User: The target is an outer membrane protein beta-barrel domain-containing protein from Vibrio.

Target sequence: MKYIVQLILLMGLSFSAVANQQIGVGVGFHFGEKEIDQQWEDDMRLHGSIMYNQPGKLYTKAASDFKNYHTASAGFSIPVQPFEHGNASIGIGAGVLDYKYSDDSWVVSLMFASNLVYHNLGQGATIDFNSDMIALNYFISFIQ

Starting nanobody, numbered sequentially: EVQLVESGGGLVQAGGSLRLSCVASGIDIENRYLAWYRQPPGNERDWVATIYVGLPNYADSVKGRFTVSRDNAKNTLYLQMNSLEPEDTATYYCWDNNLNIWGQGTLVTVSS

Backbone model:
């Protein structure tokens, strides 16, 4: 927990020094398969998240509920063909996971981002998963 | 300060070719959403071409005739215009979406 939170803070501080990037804050939810097997209930949890995307290079993301779910991930950010007033990126990567209801400490991360609004506003989403959990995030972002 | 400066405009006969340049300062063009727009006399500004992280796209009216490209070492965006037509006559502007800044434009006149 402590290291992931420190990593999130470091990534946030580093974002202000790099041009040509998309910085987002978001919310998400996570769901572990072990909770279903043991309790029969869907137990979806909310968390906060931050995202950094440098199209054509990398993206990073960190998320935490400050309780049982902590993650940080990075991957390749691949731009999609742009249109007149918009652009999009997709990403694939991996991350570290500290989650009470998952046996794995790794996730695969998929990222989607787009900028269809004028004047430096955009949005993004990520899906993190392994064999026994999934997490979804939605971000509002600023483009530098 | 961030500046975009276009050049390369002029008078050209229909069927001819012209290459426009947009030199950027204060920003690095490598990972930016950059575009060419044009404003025909007495009309609104129209989108011509966009380049985003090396991926181009074009308005239908110029597709196959115009090519957008960049030279990162010279921090310069280019628009190669081939098979020019009189309706291509316009002031051409370079635009950076990230900061929403425009160059001052370069005039292209295509005579029939």
């Amino acid at each position: 927990m402590k290291y992931i939170v420190q990593l999130i803070l470091l990534m946030g501080l580093s974002f202000s020094a790099v041009a040509n990037q998309q910085i987002g804050v978001g919310v998400g939810f996570h769901f572990g398969e072990k909770e279903i097997d043991q309790q029969w209930e869907d137990d979806m949890r909310l968390h906060g998240s931050i995202m950094y995307n440098q199209p054509g290079k990398l993206y990073t993301k960190a998320a935490s509920d400050f309780k049982n779910y902590h993650t940080a991930s990075a991957g390749f950010s691949i731009p999609v063909q742009p249109f007149e007033h918009g652009n999009a990126s997709i990403g694939i990567g991996a991350g570290v996971l500290d989650y009470k209801y998952s046996d794995d400490s790794w996730v695969v991360s998929l990222m989607f981002a787009s900028n269809l609004v004028y004047h430096n506003l955009g949005q993004g989403a990520t899906i993190d998963f392994n064999s026994d959990m999934i997490a979804l995030n939605y971000f509002i972002s600023f483009i530098q | 300060e961030v500046q975009l400066v276009e050049s390369g405009g002029g008078l050209v006969q229909a069927g001819g070719s012209l290459r426009l340049s947009c030199v950027a300062s204060g920003i690095d063009i490598e990972n930016r959403y950059l575009a060419w727009y044009r404003q025909p006399p007495g009309n609104e500004r129209d989108w011509v071409a966009t380049i985003y992280v090396g991926l181009p796209n074009y308005a239908d009216s110029v597709k196959g005739r115009f090519t957008v490209s960049r030279d990162n070492a010279k921090n310069t965006l280019y628009l190669q215009m081939n098979s020019l037509e009189p309706e291509d006559t316009a002031t051409y502007y370079c635009w950076d979406n990230n900061l929403n800044i425009w160059g001052q434009g370069t005039l292209v006149t295509v005579s029939s």

The structures and every shift in binding discussed here come from computation, and none has been checked by experiment.

What does Y33G do?

Reply: Predicted binding is about unchanged. Tyr33, in CDR1, lies against the target's Pro82, Gly86 and Asn87 and hydrogen-bonds to the backbone of Phe83 and Glu84. Glycine only grazes Asn87. New contacts elsewhere may compensate, including a salt bridge from binder Glu30 to target Lys57. The starting design remains the template.

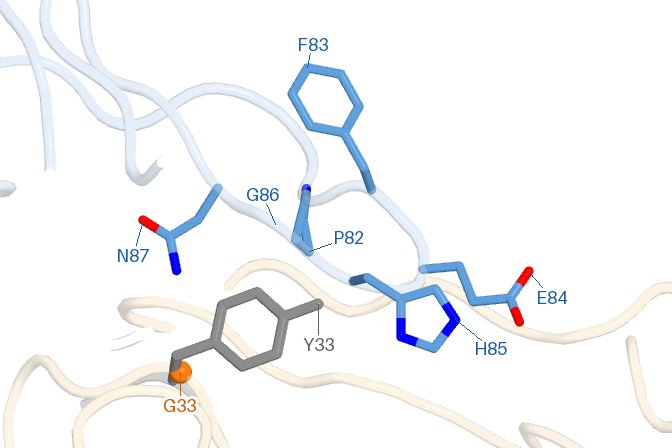
Y33G beside target Pro82 to Asn87, with the old side chain gray, the new one orange and target residues blue. The close-ups each come from a single predicted structure, whose polar contacts are dashed; the text goes by what most predictions agree on, which may be fewer bonds.

User: What about Y52L?

Reply: It is predicted to bind far worse. Tyr52, in CDR2, rests on the target's Pro55, Pro79 and Pro82 and hydrogen-bonds to Asn87. With leucine, no reliable binding pose emerges. Aromatic faces stack well on proline rings, and a smaller, branched side chain probably cannot cover all three.

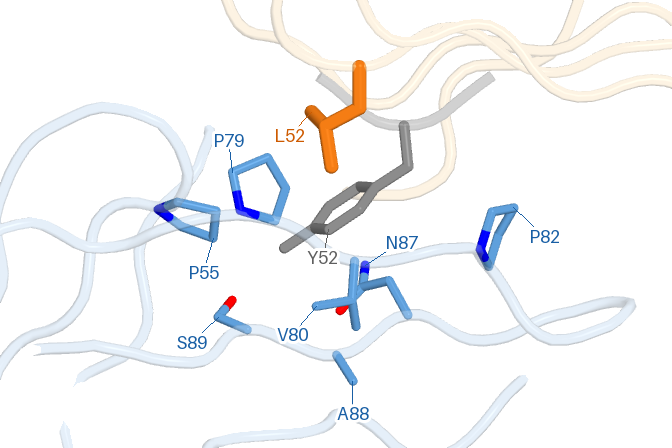
Y52L near target Pro55, Pro79, Pro82 and Asn87.

User: And E30S+T50S?

Reply: This variant ranks level with the template and is not kept. Glu30, in CDR1, has no stable partner in the template, and serine just brushes target Asn20. In CDR2, Ser50 touches target Pro82 as threonine does, so the methyl group seems dispensable here.

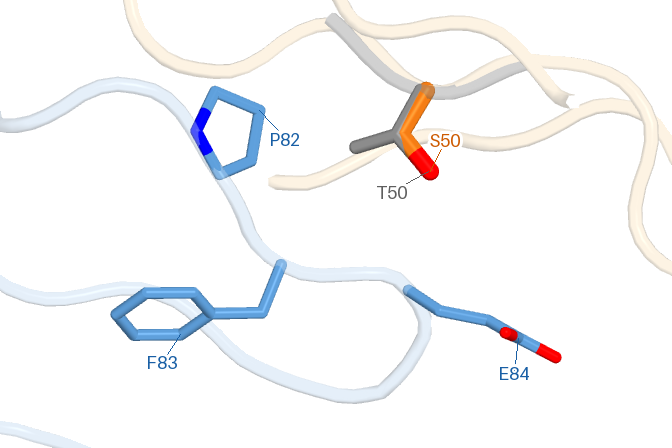
T50S beside target Pro82, Phe83 and Glu84.

User: How does Y52D+L55D fare?

Reply: Predicted affinity is much lower, and the complex cannot be placed with confidence. In the template, Tyr52 covers the prolines while its CDR2 neighbor Leu55 lies along target Pro79, Val80 and Gln81. Two short, charged side chains would be costly to bury on this largely nonpolar surface, though their separate effects are unknown.

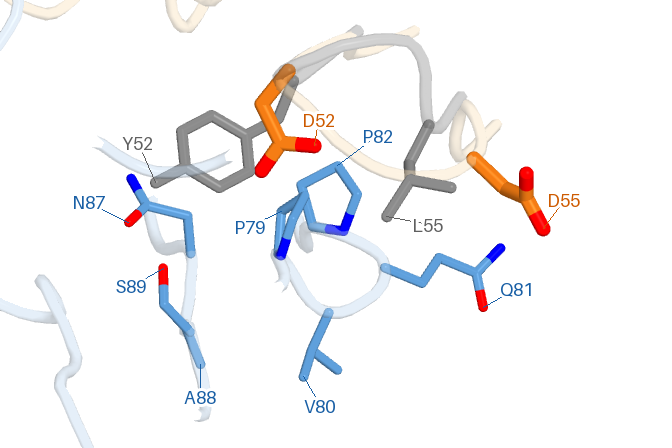
Y52D+L55D laid onto the template's pose, near target Pro79 to Pro82 and Asn87.

User: What happens with Y52F+L99Y?

Reply: It is predicted to bind better and becomes the template. Phe52 keeps the packing on all three target prolines and Asn87, giving up only the hydrogen bond, which suggests that the ring matters more than the hydroxyl. Position 99, in CDR3, has no consistent contact before or after. The contacts don't explain the gain, and neither mutation can be credited alone.

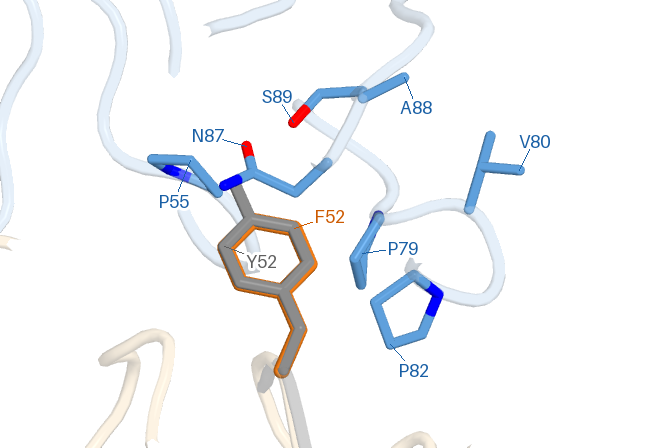
Y52F among target Pro55, Pro79, Pro82 and Asn87.

User: What about F52I+L55H?

Reply: This is a much poorer predicted binder, with no dependable pose. Isoleucine removes the flat ring from the proline cluster, and histidine puts a polar group where Leu55 meets target Pro79 and Val80. Either could contribute, although Y52L shows that losing the ring can be enough.

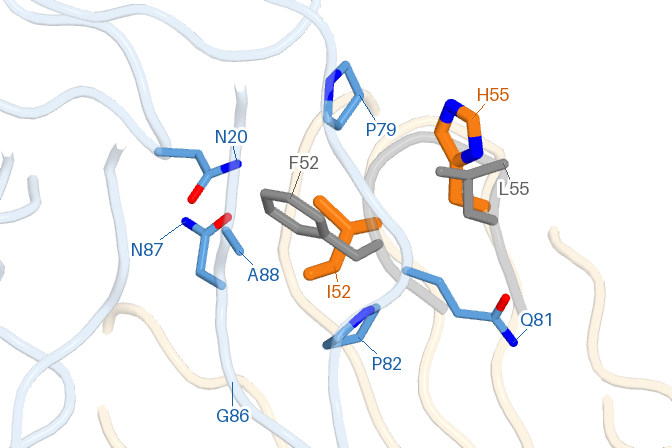
F52I+L55H near target Pro79, Gln81, Pro82 and Asn87.

User: And L55E+N98E?

Reply: It ranks far worse, and its binding position is uncertain. Asn98, in CDR3, hydrogen-bonds to target Asn20, Asn120 and the backbone of Gln144. Glutamate is longer and lacks the amide's ability to donate hydrogen bonds, while Glu55 brings charge to a nonpolar contact. Both are plausible causes.

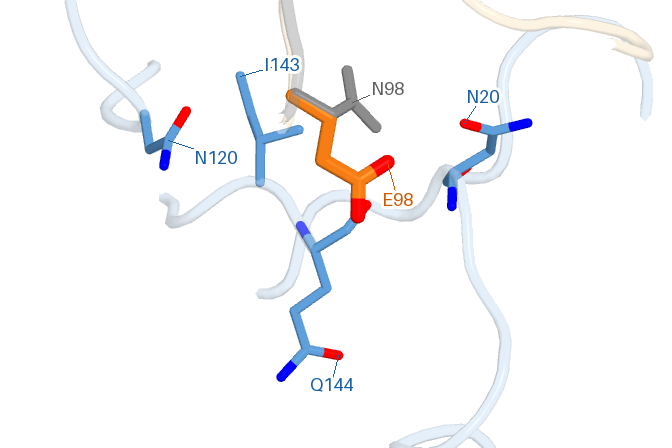
N98E laid onto the template's pose, near target Asn20, Asn120, Ile143 and Gln144.

User: What does N97Q do?

Reply: Predicted affinity stays about the same. Asn97, in CDR3, only skims the target around Asn87 and Asn115. The longer glutamine hydrogen-bonds to Asn87 and the backbone of Val117, but binder Asn98 loses its backbone bond to target Asn120. The exchange appears even, and Asn97 stays.

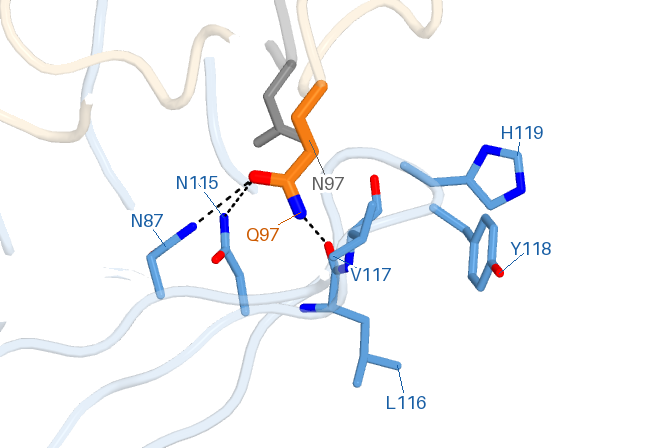
N97Q near target Asn87, Asn115 and Val117.

User: How does F52L compare with the template?

Reply: It is predicted to bind more weakly. Leucine still touches target Pro82 and Asn87 but loses Pro55 and Pro79, and the adjacent binder Val53 also comes off target Pro55. Being hydrophobic is apparently not enough without the ring's breadth.

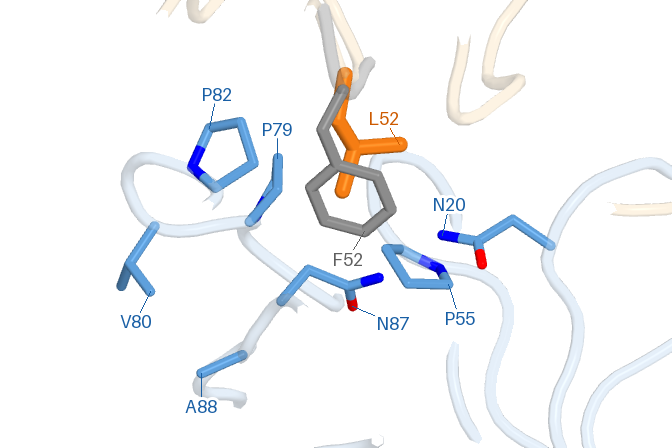
F52L among target Pro55, Pro79, Pro82 and Asn87.

User: What about Y33F?

Reply: This variant ranks better and is the new template. Phe33 gives up the hydrogen bonds to the target's loop backbone, keeps the packing on Pro82, Gly86 and Asn87, and adds His85. The binder also gains bonds from framework Tyr37 to target Glu84 and from the Asn97 backbone to target His119, while losing one to Asn120. Without the hydroxyl, the loop may settle more comfortably against the binder.

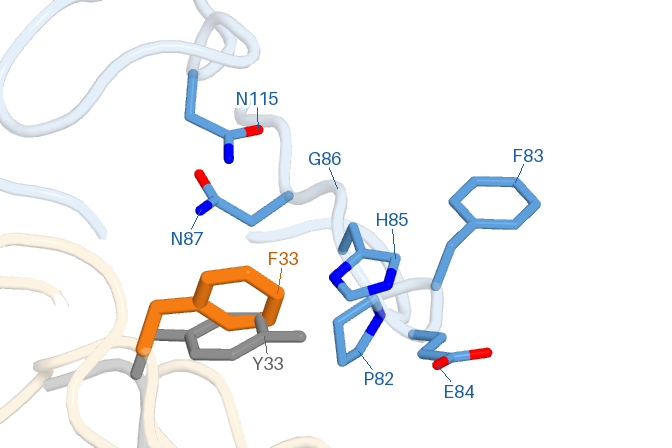
Y33F against the target stretch from Pro82 to Asn87.

User: And E30I?

Reply: Predicted affinity is lower. In this template, Glu30 forms a salt bridge with target Lys57. Isoleucine cannot, and offers only a backbone bond to target Asn20. Binder Asn31 loses its own bond to Asn20, and two CDR3 contacts with target His119 disappear. The charge seems useful once paired, which would fit serine being tolerated when Glu30 had no partner.

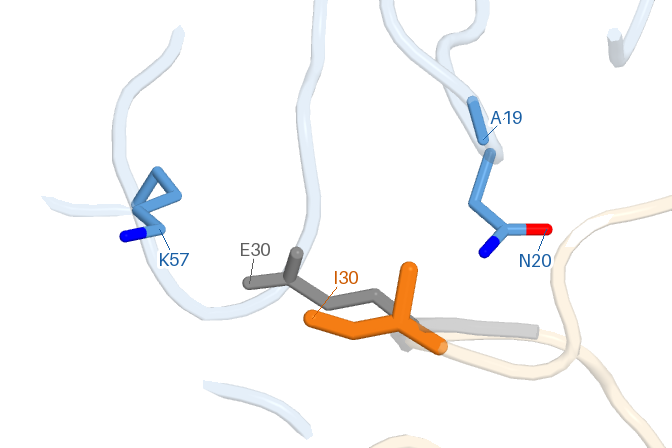
E30I near target Ala19, Asn20 and Lys57.

User: What comes of L55M+N98W?

Reply: It is predicted to bind far more weakly, without a trustworthy pose. Methionine is nonpolar like Leu55, but more flexible. Asn98 here sits loosely near target Asn20, His119, Ile143 and Gln144, where tryptophan may be too bulky. The pair doesn't reveal which mutation is responsible.

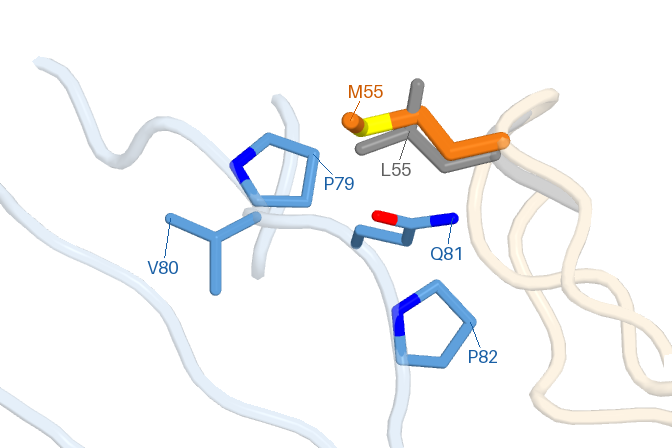
L55M beside target Pro79, Val80, Gln81 and Pro82.

User: How about F33W+T50S?

Reply: Predicted binding is much worse, and no convincing complex forms. Phe33 and Thr50 both touch target Pro82. Ser50 was tolerated in an earlier pair, so suspicion falls on tryptophan, whose double ring may crowd target His85 and Gly86. That remains an inference, since both positions change.

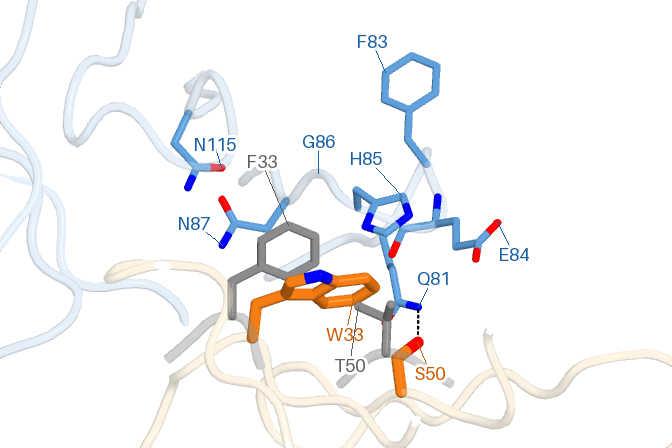
F33W+T50S near target Phe83 to Asn87.

User: And F33H?

Reply: It is a better predicted binder and takes over as the template. His33 still lies against target His85 and Gly86, and although it leaves Pro82, it hydrogen-bonds to Asn87 and the backbone of Glu84. Binder Asp28, Thr50 and Asn97 gain bonds to the backbone of target Val18, Glu84 and His85, respectively, while two CDR2 packing contacts go. A compact ring with polar nitrogens seems well matched to this loop's exposed backbone.

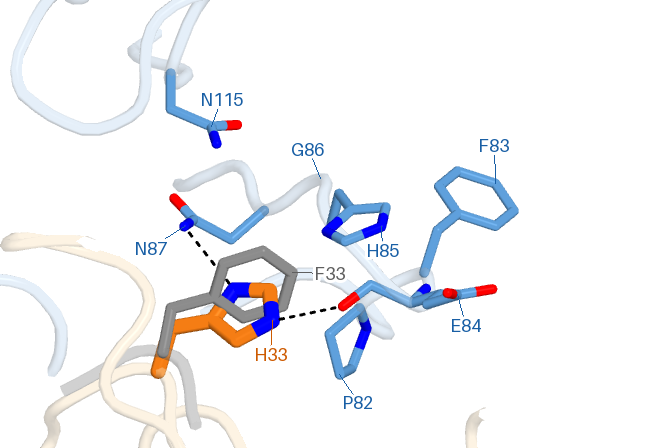
F33H beside target Glu84, His85, Gly86 and Asn87.

User: What does D28A do?

Reply: It ranks about the same, so Asp28 stays. This CDR1 residue leans on target Val18 and shares a backbone hydrogen bond with it, whereas alanine makes only glancing contact with Val18 and Ala19. This edge of the interface appears to contribute little.

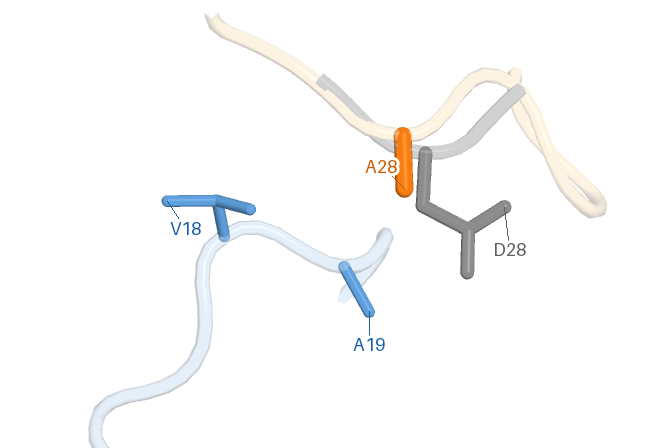
D28A beside target Val18 and Ala19.

User: What about F52L on the template with His33?

Reply: It is predicted to bind far worse. Leucine reaches target Pro79, Pro82 and Asn87 but again misses Pro55. Binder His33 and Tyr37 also lose their bonds to target Glu84. The ring at 52 may therefore help position the binder for its polar contacts, as well as covering the prolines.

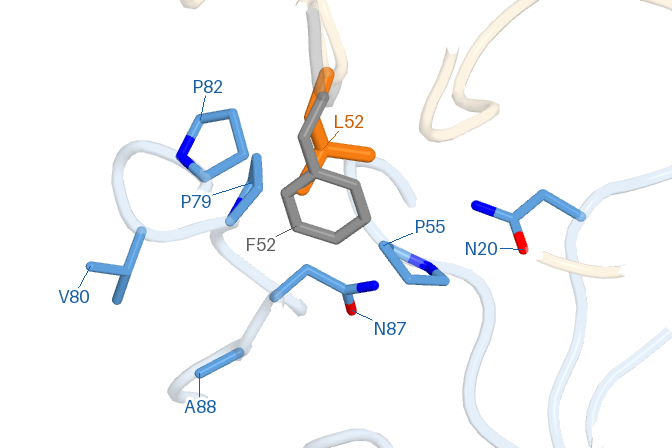
F52L with target Pro55, Pro79, Pro82 and Asn87 around it.

User: And H33F+N97Q?

Reply: Predicted affinity is far lower. Phe33 regains target Pro82 but cannot make histidine's bonds to Glu84 and Asn87. Gln97 keeps the bond to the target's His85 backbone and trades those with His119 for Asn87 and Asn115. Binder Tyr37 also lets go of Glu84. Undoing F33H probably explains part of the drop, but glutamine, though neutral earlier, may add to it here.

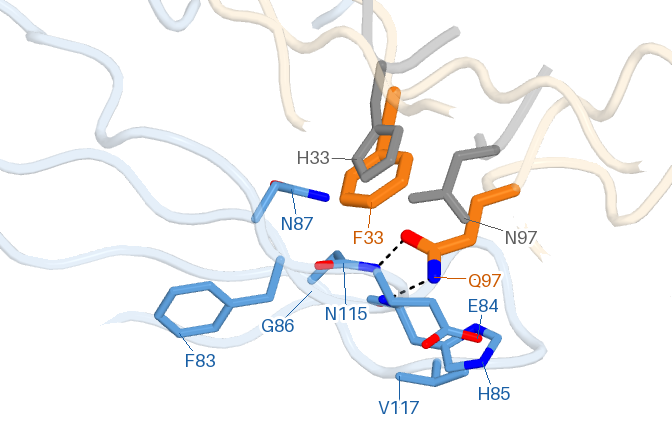
H33F+N97Q near target Glu84, His85, Asn87 and Asn115.

User: How does N97F fare?

Reply: It ranks worse, so the template is unchanged. Phenylalanine lies against target His85, Gly86, Asn115 and His119 and keeps the backbone bond to His119, but loses asparagine's other bonds to His85 and His119. Binder His33 also loses its hold on target Glu84 and His85. The added packing apparently does not repay the disturbed hydrogen bonds.

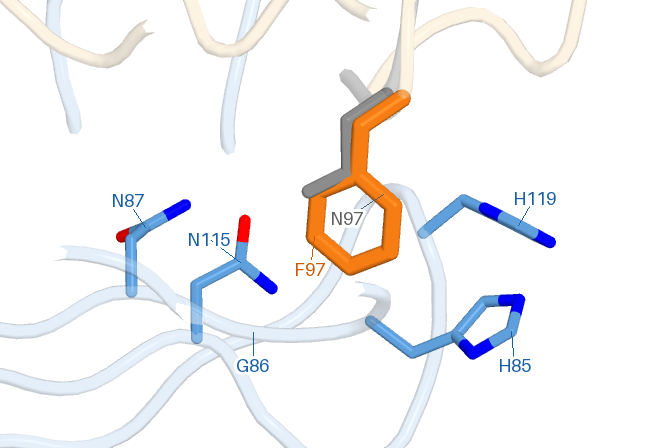
N97F among target His85, Gly86, Asn115 and His119.

User: Which design is best overall, and what does this target want from a binder?

Reply: The best carries Y33H+Y52F+L99Y. It is predicted to bind far better than the starting nanobody, with a confidently modelled interface.

Its sequence: EVQLVESGGGLVQAGGSLRLSCVASGIDIENRHLAWYRQPPGNERDWVATIFVGLPNYADSVKGRFTVSRDNAKNTLYLQMNSLEPEDTATYYCWDNNYNIWGQGTLVTVSS

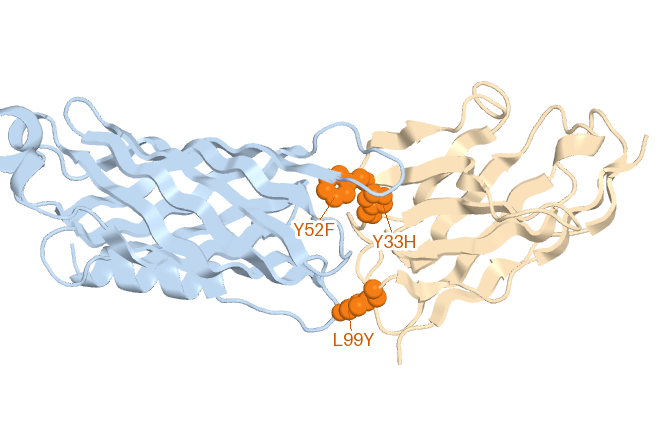
The whole final complex, with the target pale blue, the binder pale orange and side chains that differ from the start as orange spheres.

The predictions favor an aromatic ring at binder position 52, spanning target Pro55, Pro79 and Pro82, with nonpolar Val53 and Leu55 alongside. Phenylalanine serves, while leucine ranks lower on every template tried. Every variant replacing Leu55 ranks far worse, but each also carries another mutation, so keeping it is a precaution.

The target's Glu84 to Asn87 stretch favors compact hydrogen-bonding partners: histidine at binder position 33 and asparagine at 97, supported by Tyr37 and Thr50. Glu30 is worth keeping opposite target Lys57, as is Asn98 near target Asn20 and Gln144. Tyr99 touches target Gln144 in the final model, though its own contribution is unknown, and position 28 tolerates alanine.

The predictions argue against aliphatic residues at 52, isoleucine at 30 and phenylalanine at 97. Less certainly, because the evidence comes from paired mutations, they also disfavor negative charge on the proline patch or at 98, and tryptophan at 33 or 98.